Designing a minibinder against a PucR helix-turn-helix protein

The target was a PucR C-terminal helix-turn-helix domain-containing protein from Burkholderia, possibly just one domain of it.

Target sequence: MHRFSDIVVGECIRSHDSALDYLLSLTQELSGEQDLILTLETFFANMQRRKVTAAALGVHPNTLDHRLERIENILGAKLDHAAWIAKLEIALKLQGTGERSR

The starting binder, 94 residues long: SKELEKIPYELIKLLKRFKKEYKDKKKAKKILKEIKNFAKKKFPEIAEKDPYLKKFFKNAEKFIEEPPEDELDAVFMAAALALDFGRFLDELAQ

The predicted pose of the binder on its target:
């Protein structure tokens, strides 16, 4: 069973093999960093609100800031840039973190 | 519902047009206006207050002002916009 979000994201990406490969590379760079993956998932689930995200994770805000900075360093990302937020949200969606694993 | 099931395909067509014009701010703005009118027509009481649709339009405006650098980034742009709208549709289907 597929959600509307799965259908429309899938249709935007399906015909672009290089886009899929790139997004897989992002999730692979975070492979084994379960705390950072959970941090990103929680961050997007809470509309990128740092205070709410830290509370949901049960960590201090400084710990969240450090984890987000680590993610940026590992990926070469900028979490204050819309283009990076887009890539990461799609990568996590395709990984099936909210629906099903791939 | 029949109407709700058709909307994802109409949205995809609009987003593909928006993506295609990522280098042309004037055309992208025109297409975004078409998407806004589409959303208002289909969801007149909800379209202006739903957080996912607010995020969608905020991000689409941002992509017009700071456009993708190449076609691959434009694909990511279109997918991210689709995700926001798709999550809104998921809420309605609950």
């Amino acid at each position: 069973m597929h959600r509307f979000s799965d259908i429309v994201v899938g249709e935007c990406i399906r015909s672009h093999d290089s886009a899929l490969d790139y997004l897989l590379s992002l999730t692979q760079e975070l492979s084994g960093e379960q705390d950072l993956i959970l941090t990103l998932e929680t961050f997007f689930a809470n509309m990128q609100r740092r205070k709410v995200t830290a509370a949901a994770l049960g960590v201090h805000p400084n710990t969240l800031d450090h984890r987000l900075e680590r993610i940026e360093n590992i990926l070469g990302a900028k979490l204050d840039h819309a283009a990076w937020i887009a890539k990461l949200e799609i990568a996590l969606k395709l990984q099936g973190t909210g629906e099903r694993s791939r | 519902s029949k109407e709700l099931e058709k909307i994802p395909y109409e949205l995809i067509k609009l987003l593909k047009r928006f993506k295609k014009e990522y280098k042309d701010k004037k055309k992208a703005k025109k297409i975004l206006k078409e998407i806004k009118n589409f959303a208002k027509k289909k969801f007149p009481e909800i379209a202006e207050k739903d957080p996912y649709l607010k995020k969608f339009f905020k991000n689409a405006e941002k992509f017009i002002e700071e456009p993708p650098e190449d076609e691959l980034d434009a694909v990511f742009m279109a997918a991210a916009l689709a995700l926001d709208f798709g999550r809104f549709l998921d809420e309605l289907a609950q």

The site was mostly helical. It included target residues from R3 to L23, a patch around M47, and a stretch from D80 to K93. The binder faced it with helices 1, 3 and 4. All structures and outcomes here came from computation, and none was measured in an experiment. Each mutant was made from, and compared with, the best design so far, called the template.

1. P8L, L72A and A82L together ranked far worse. In the template, binder P8 lay against target F4, binder L72 against target A19, and binder A82 against target V8. The mutant could not be placed reliably on the target, so crowding by the new leucines and lost packing at position 72 remained only possible explanations.

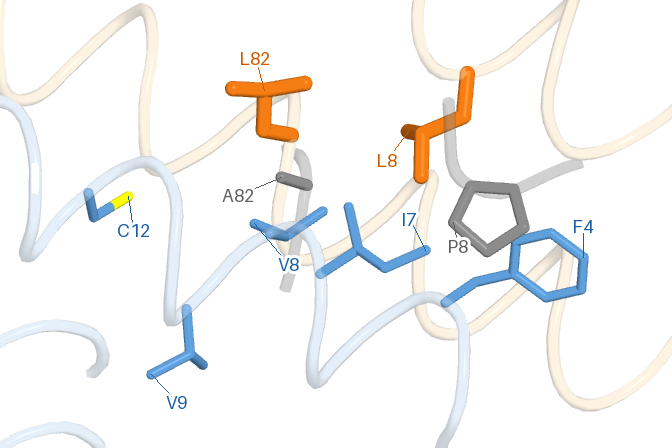
P8L and A82L near target F4, I7, V8, V9 and C12, with old side chains gray, new ones orange and target residues blue. Each close-up shows one of several predicted models, with close polar atoms joined by dashes; the text counts only contacts that most of the models share.

2. With A78D and D90M, predicted affinity fell sharply. Binder D90 had hydrogen-bonded to target S5 and the backbone of target F4 and S5, a role methionine fills poorly. A78D put a charge where alanine had grazed target C12. Either could have hurt, but no dependable model of the complex emerged.

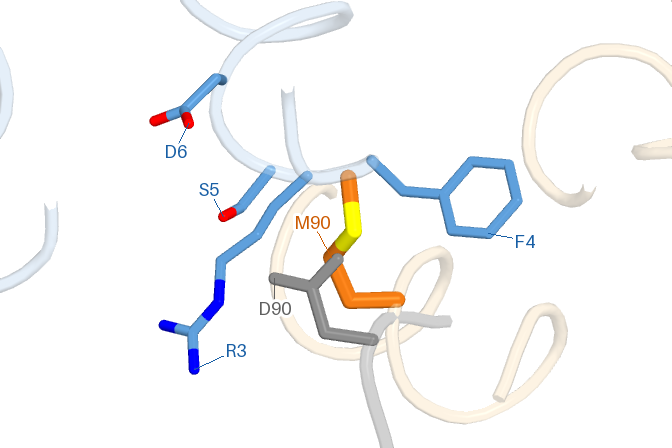
D90M laid onto the template's pose, beside target R3, F4, S5 and D6.

3. The mutant carrying K55H and G86Q was predicted to bind more weakly. Binder position 55 traded a salt bridge with target E89 for contacts with target M47 and Q48. Binder Q86 hydrogen-bonded to the backbone of target F4 and S5, while binder D90 lost its bond to F4. The new contacts may have displaced better ones.

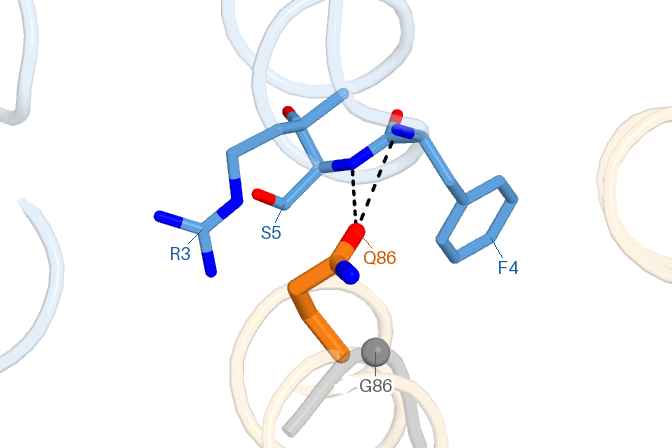
G86Q with target R3, F4 and S5, the old binder laid onto the new pose.

4. A78H and A82I were predicted to be tolerated, without gain. Binder H78 only brushed target C12, as alanine had, and binder I82 reached target C12 as well as V8. Binder P8 and A93 slipped off target F4, perhaps offsetting the added packing. The template stayed as it was.

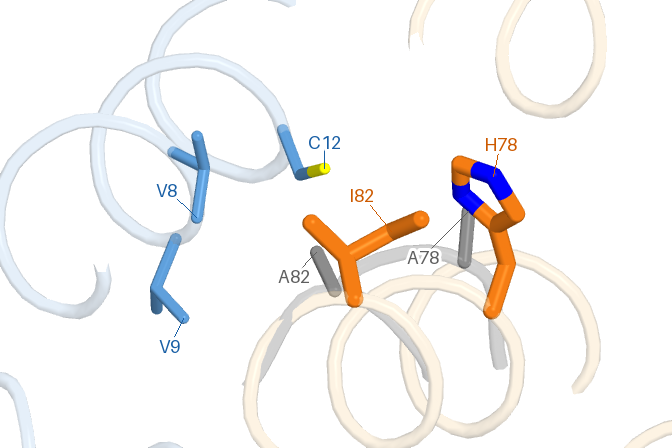
A82I and A78H beside target V8, V9 and C12.

5. Y9W with A93L ranked about the same and was not kept. Neither aromatic residue at binder position 9 made steady contact with the target, and binder L93 met target F4 just as alanine had. The extra bulk apparently found little to do.

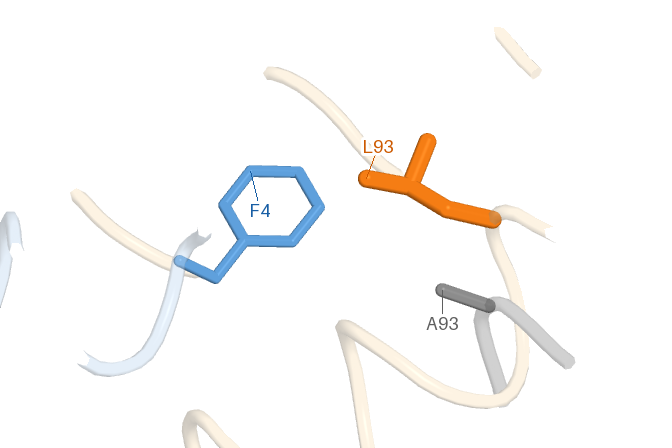
A93L next to target F4.

6. After P8A and D84W, predicted affinity rose. Binder D84 had sat close to target E89, pairing like charges, whereas tryptophan packed against that glutamate. Binder A8 kept proline's contact with target F4, which binder E5 now also touched. Replacing repulsion with packing was a plausible cause, although neither mutation was tested alone. Both entered the template.

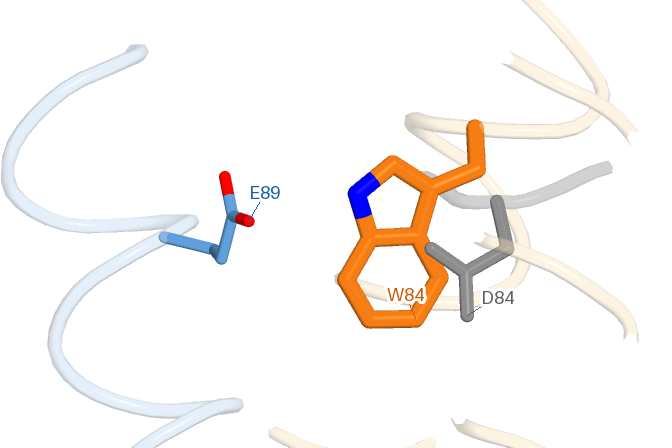
D84W next to target E89.

7. The combination of K58F, E66Q and A82G was predicted to bind more tightly. Binder F58 stayed against target M47 but lost lysine's hydrogen bond to its backbone. In a binder loop, Q66 kept a bond to the backbone of target A82 and added one to that of target D80, where shedding a negative charge may also have helped. Binder G82 largely withdrew from target V8 and V9. The credit could not be divided, and all three were carried forward.

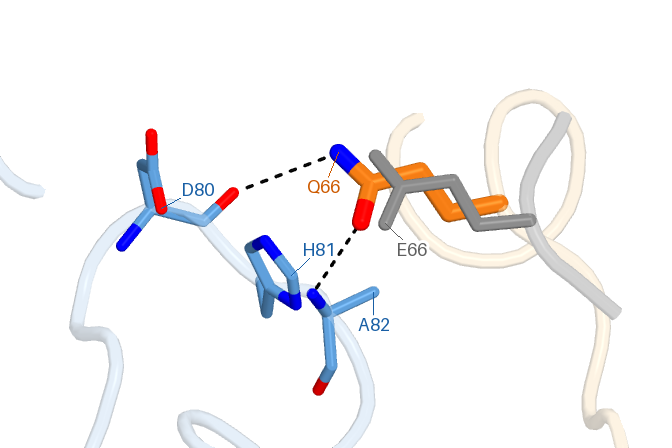
E66Q with target D80, H81 and A82.

8. E5V and K54H left predicted affinity about level, and the template stood. Valine at binder position 5 rested on target F4 as glutamate had, while binder H54 drew closer to target M47 than lysine had. Neither change reached a new partner, which may explain the indifference.

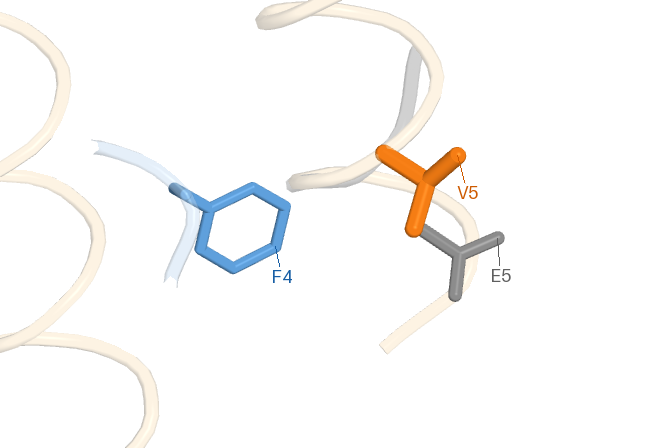
E5V beside target F4.

9. With K55M, E71A and A93L, the design was expected to be a weaker binder. Binder K55 had lain along target F44 and M47 and paired with target E89, but methionine touched only target A45. Binder position 71 lost target H16, while position 93 stayed on target F4. Since A93L had been tolerated in mutant 5, suspicion fell on the other mutations, particularly the one removing the salt bridge.

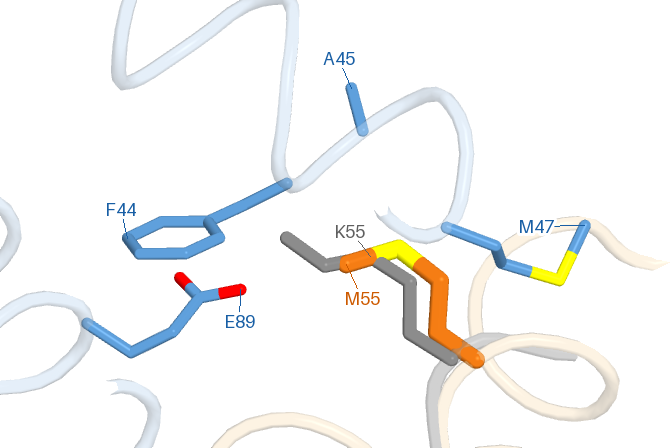
K55M among target F44, A45, M47 and E89.

10. K19Q, L83A and D90N were predicted to be severely damaging. Binder L83 had nestled against target V9, I90 and K93, and alanine scarcely reached that surface. Binder Q19 lost lysine's hydrogen bond to the backbone of target C12. Binder N90 kept most of aspartate's contacts but lacked its charge and its bond to the backbone of target S5. Both hydrophobic and polar losses could have contributed.

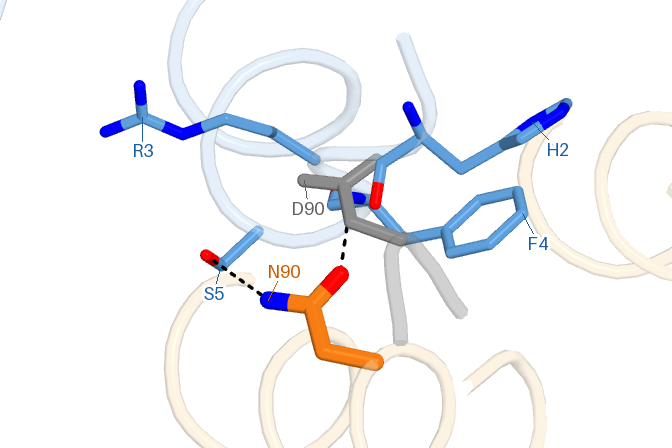
D90N with target H2, R3, F4 and S5.

11. V75S plus A80F made no clear difference to the ranking and was set aside. Binder position 75 exchanged packing against target I13 and H16 for a hydrogen bond to that histidine. Binder F80 extended from target A86 to E89, while binder F76 lost target A19 and Y22. Gains and losses seemed to balance.

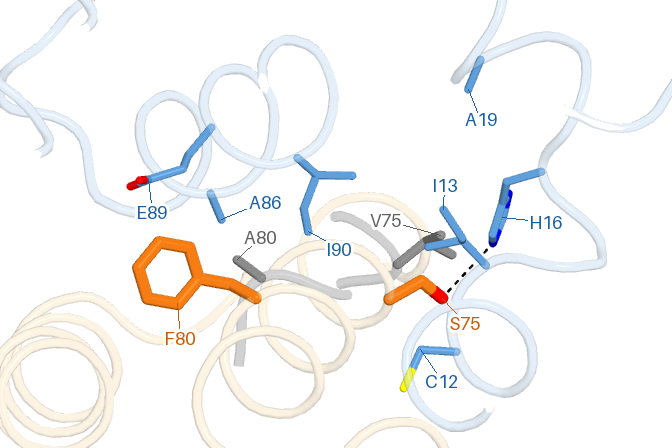
V75S and A80F with target C12, I13, H16, A19, A86, E89 and I90.

12. Predicted affinity fell steeply with A8I and A78Y. Binder I8 added target V8 to its contact with F4, and binder Y78 remained on target C12. However, binder L15 lost its packing on that cysteine, and binder K19 its backbone hydrogen bond. The larger side chains may have pushed helix 1 out of position.

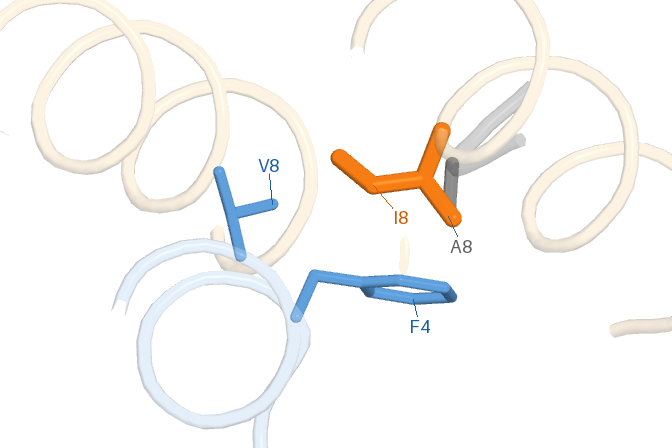
A8I beside target F4 and V8.

13. The F63I and G86P mutant ranked much worse. Binder F63 had covered target A82 and A86, whereas isoleucine only skimmed the former. Binder P86 made closer contact than glycine around target F4, S5 and V8, but proline lacks the backbone hydrogen that a helix uses for bonding. Strain in helix 4, lost aromatic packing or both could account for the result.

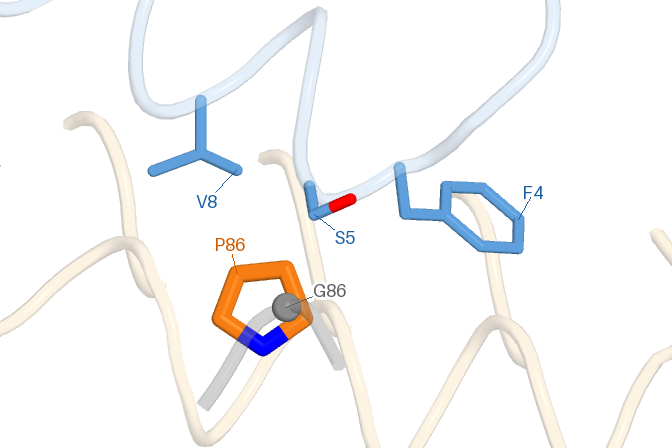
G86P near target F4, S5 and V8.

14. K55Y and F76W were predicted to be tolerated but brought no advance, so neither was adopted. Binder Y55 preserved the packing on target F44 and M47 and replaced the salt bridge with hydrogen bonds to target Q48 and E89. Unlike histidine and methionine, it thus still engaged that glutamate. Binder W76 occupied much the same hydrophobic patch, gaining target I13 and L20 and losing Y22.

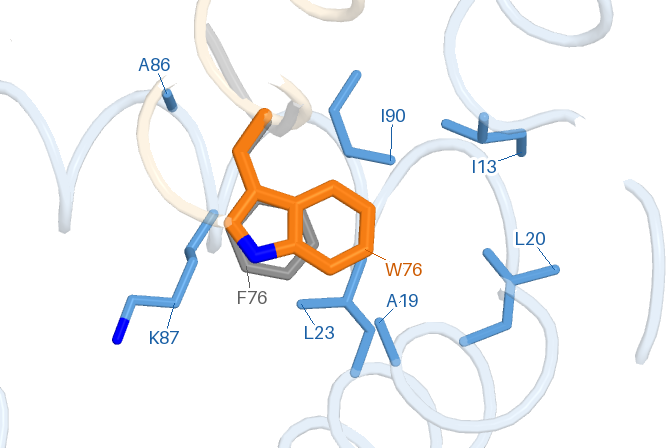
F76W among target I13, A19, L20, L23, A86, K87 and I90.

15. F76I, A78E and A79I gave what was expected to be a far weaker binder. Binder I76 lost target A19, binder E78 brought a charge against target C12, and binder I79 added target V9 and C12 to alanine's contacts with I13 and I90. As in mutant 12, binder L15 and K19 lost interactions with target C12, suggesting crowding there.

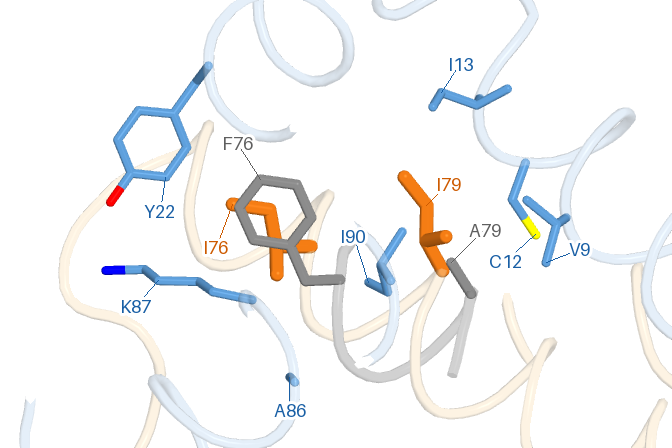
F76I and A79I with target V9, C12, I13, Y22, A86, K87 and I90.

16. L15V with F76I ranked level with the template, which was retained. Binder V15 still reached target C12, and binder I76 held target Y22, L23, A86 and K87 while giving up A19. This tolerance of F76I pointed to A78E, A79I or both as the likelier problem in mutant 15.

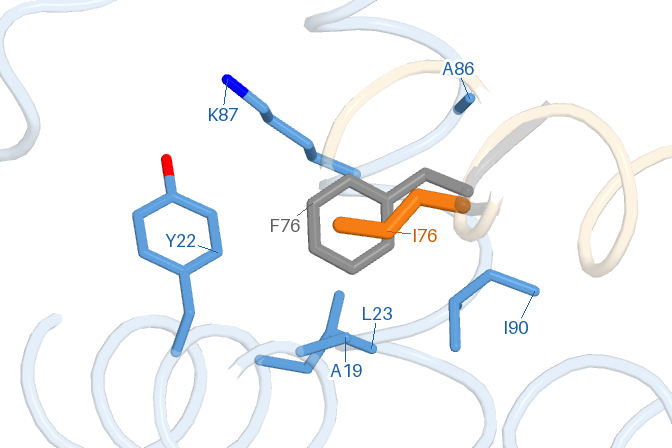
F76I among target A19, Y22, L23, A86, K87 and I90.

The best design overall was mutant 7, which carried P8A, K58F, E66Q, A82G and D84W and was predicted to bind far more tightly than the start.

Final sequence: SKELEKIAYELIKLLKRFKKEYKDKKKAKKILKEIKNFAKKKFPEIAEKDPYLKKFFFNAEKFIEQPPEDELDAVFMAAALGLWFGRFLDELAQ

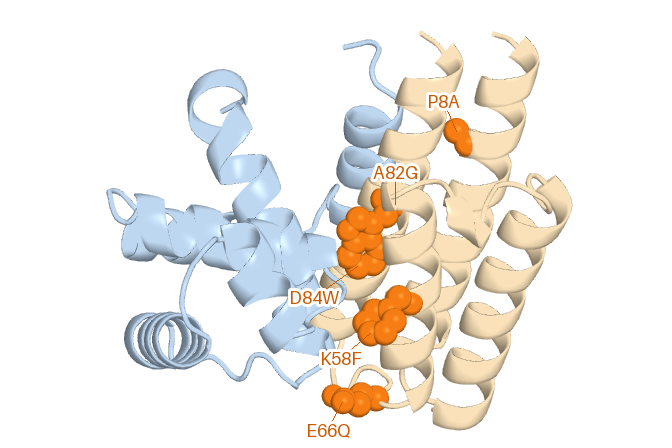
The whole final complex, with the target pale blue, the binder pale orange and side chains that differ from the start as orange spheres.

The predictions favored a binder whose helix 4 laid a hydrophobic face on the target. Binder L83 met target V9 and I90, a small A79 sat by target I13, and position 76 accepted phenylalanine, tryptophan or isoleucine against target L23 and A86. From helix 3, binder F58 covered target M47 and binder F63 covered target A82 and A86. The preferred polar contacts came from binder D90 at the backbone of target F4 and S5, binder K19 at that of target C12, and binder Q66 at that of target D80 and A82. Target E89 was best matched by an uncharged tryptophan at binder position 84 and a bonding partner, lysine or tyrosine, at position 55.

The predictions argued against an acid facing target E89, shortening binder L83 or F63, replacing binder D90, and proline at binder position 86. They also disfavored designs with leucine or isoleucine at binder position 8, isoleucine at 79, or an acid or tyrosine at 78, although histidine was tolerated there. Because the mutations came in groups, these preferences were inferences, but in general the predictions rewarded added bulk only when the surrounding contacts largely survived.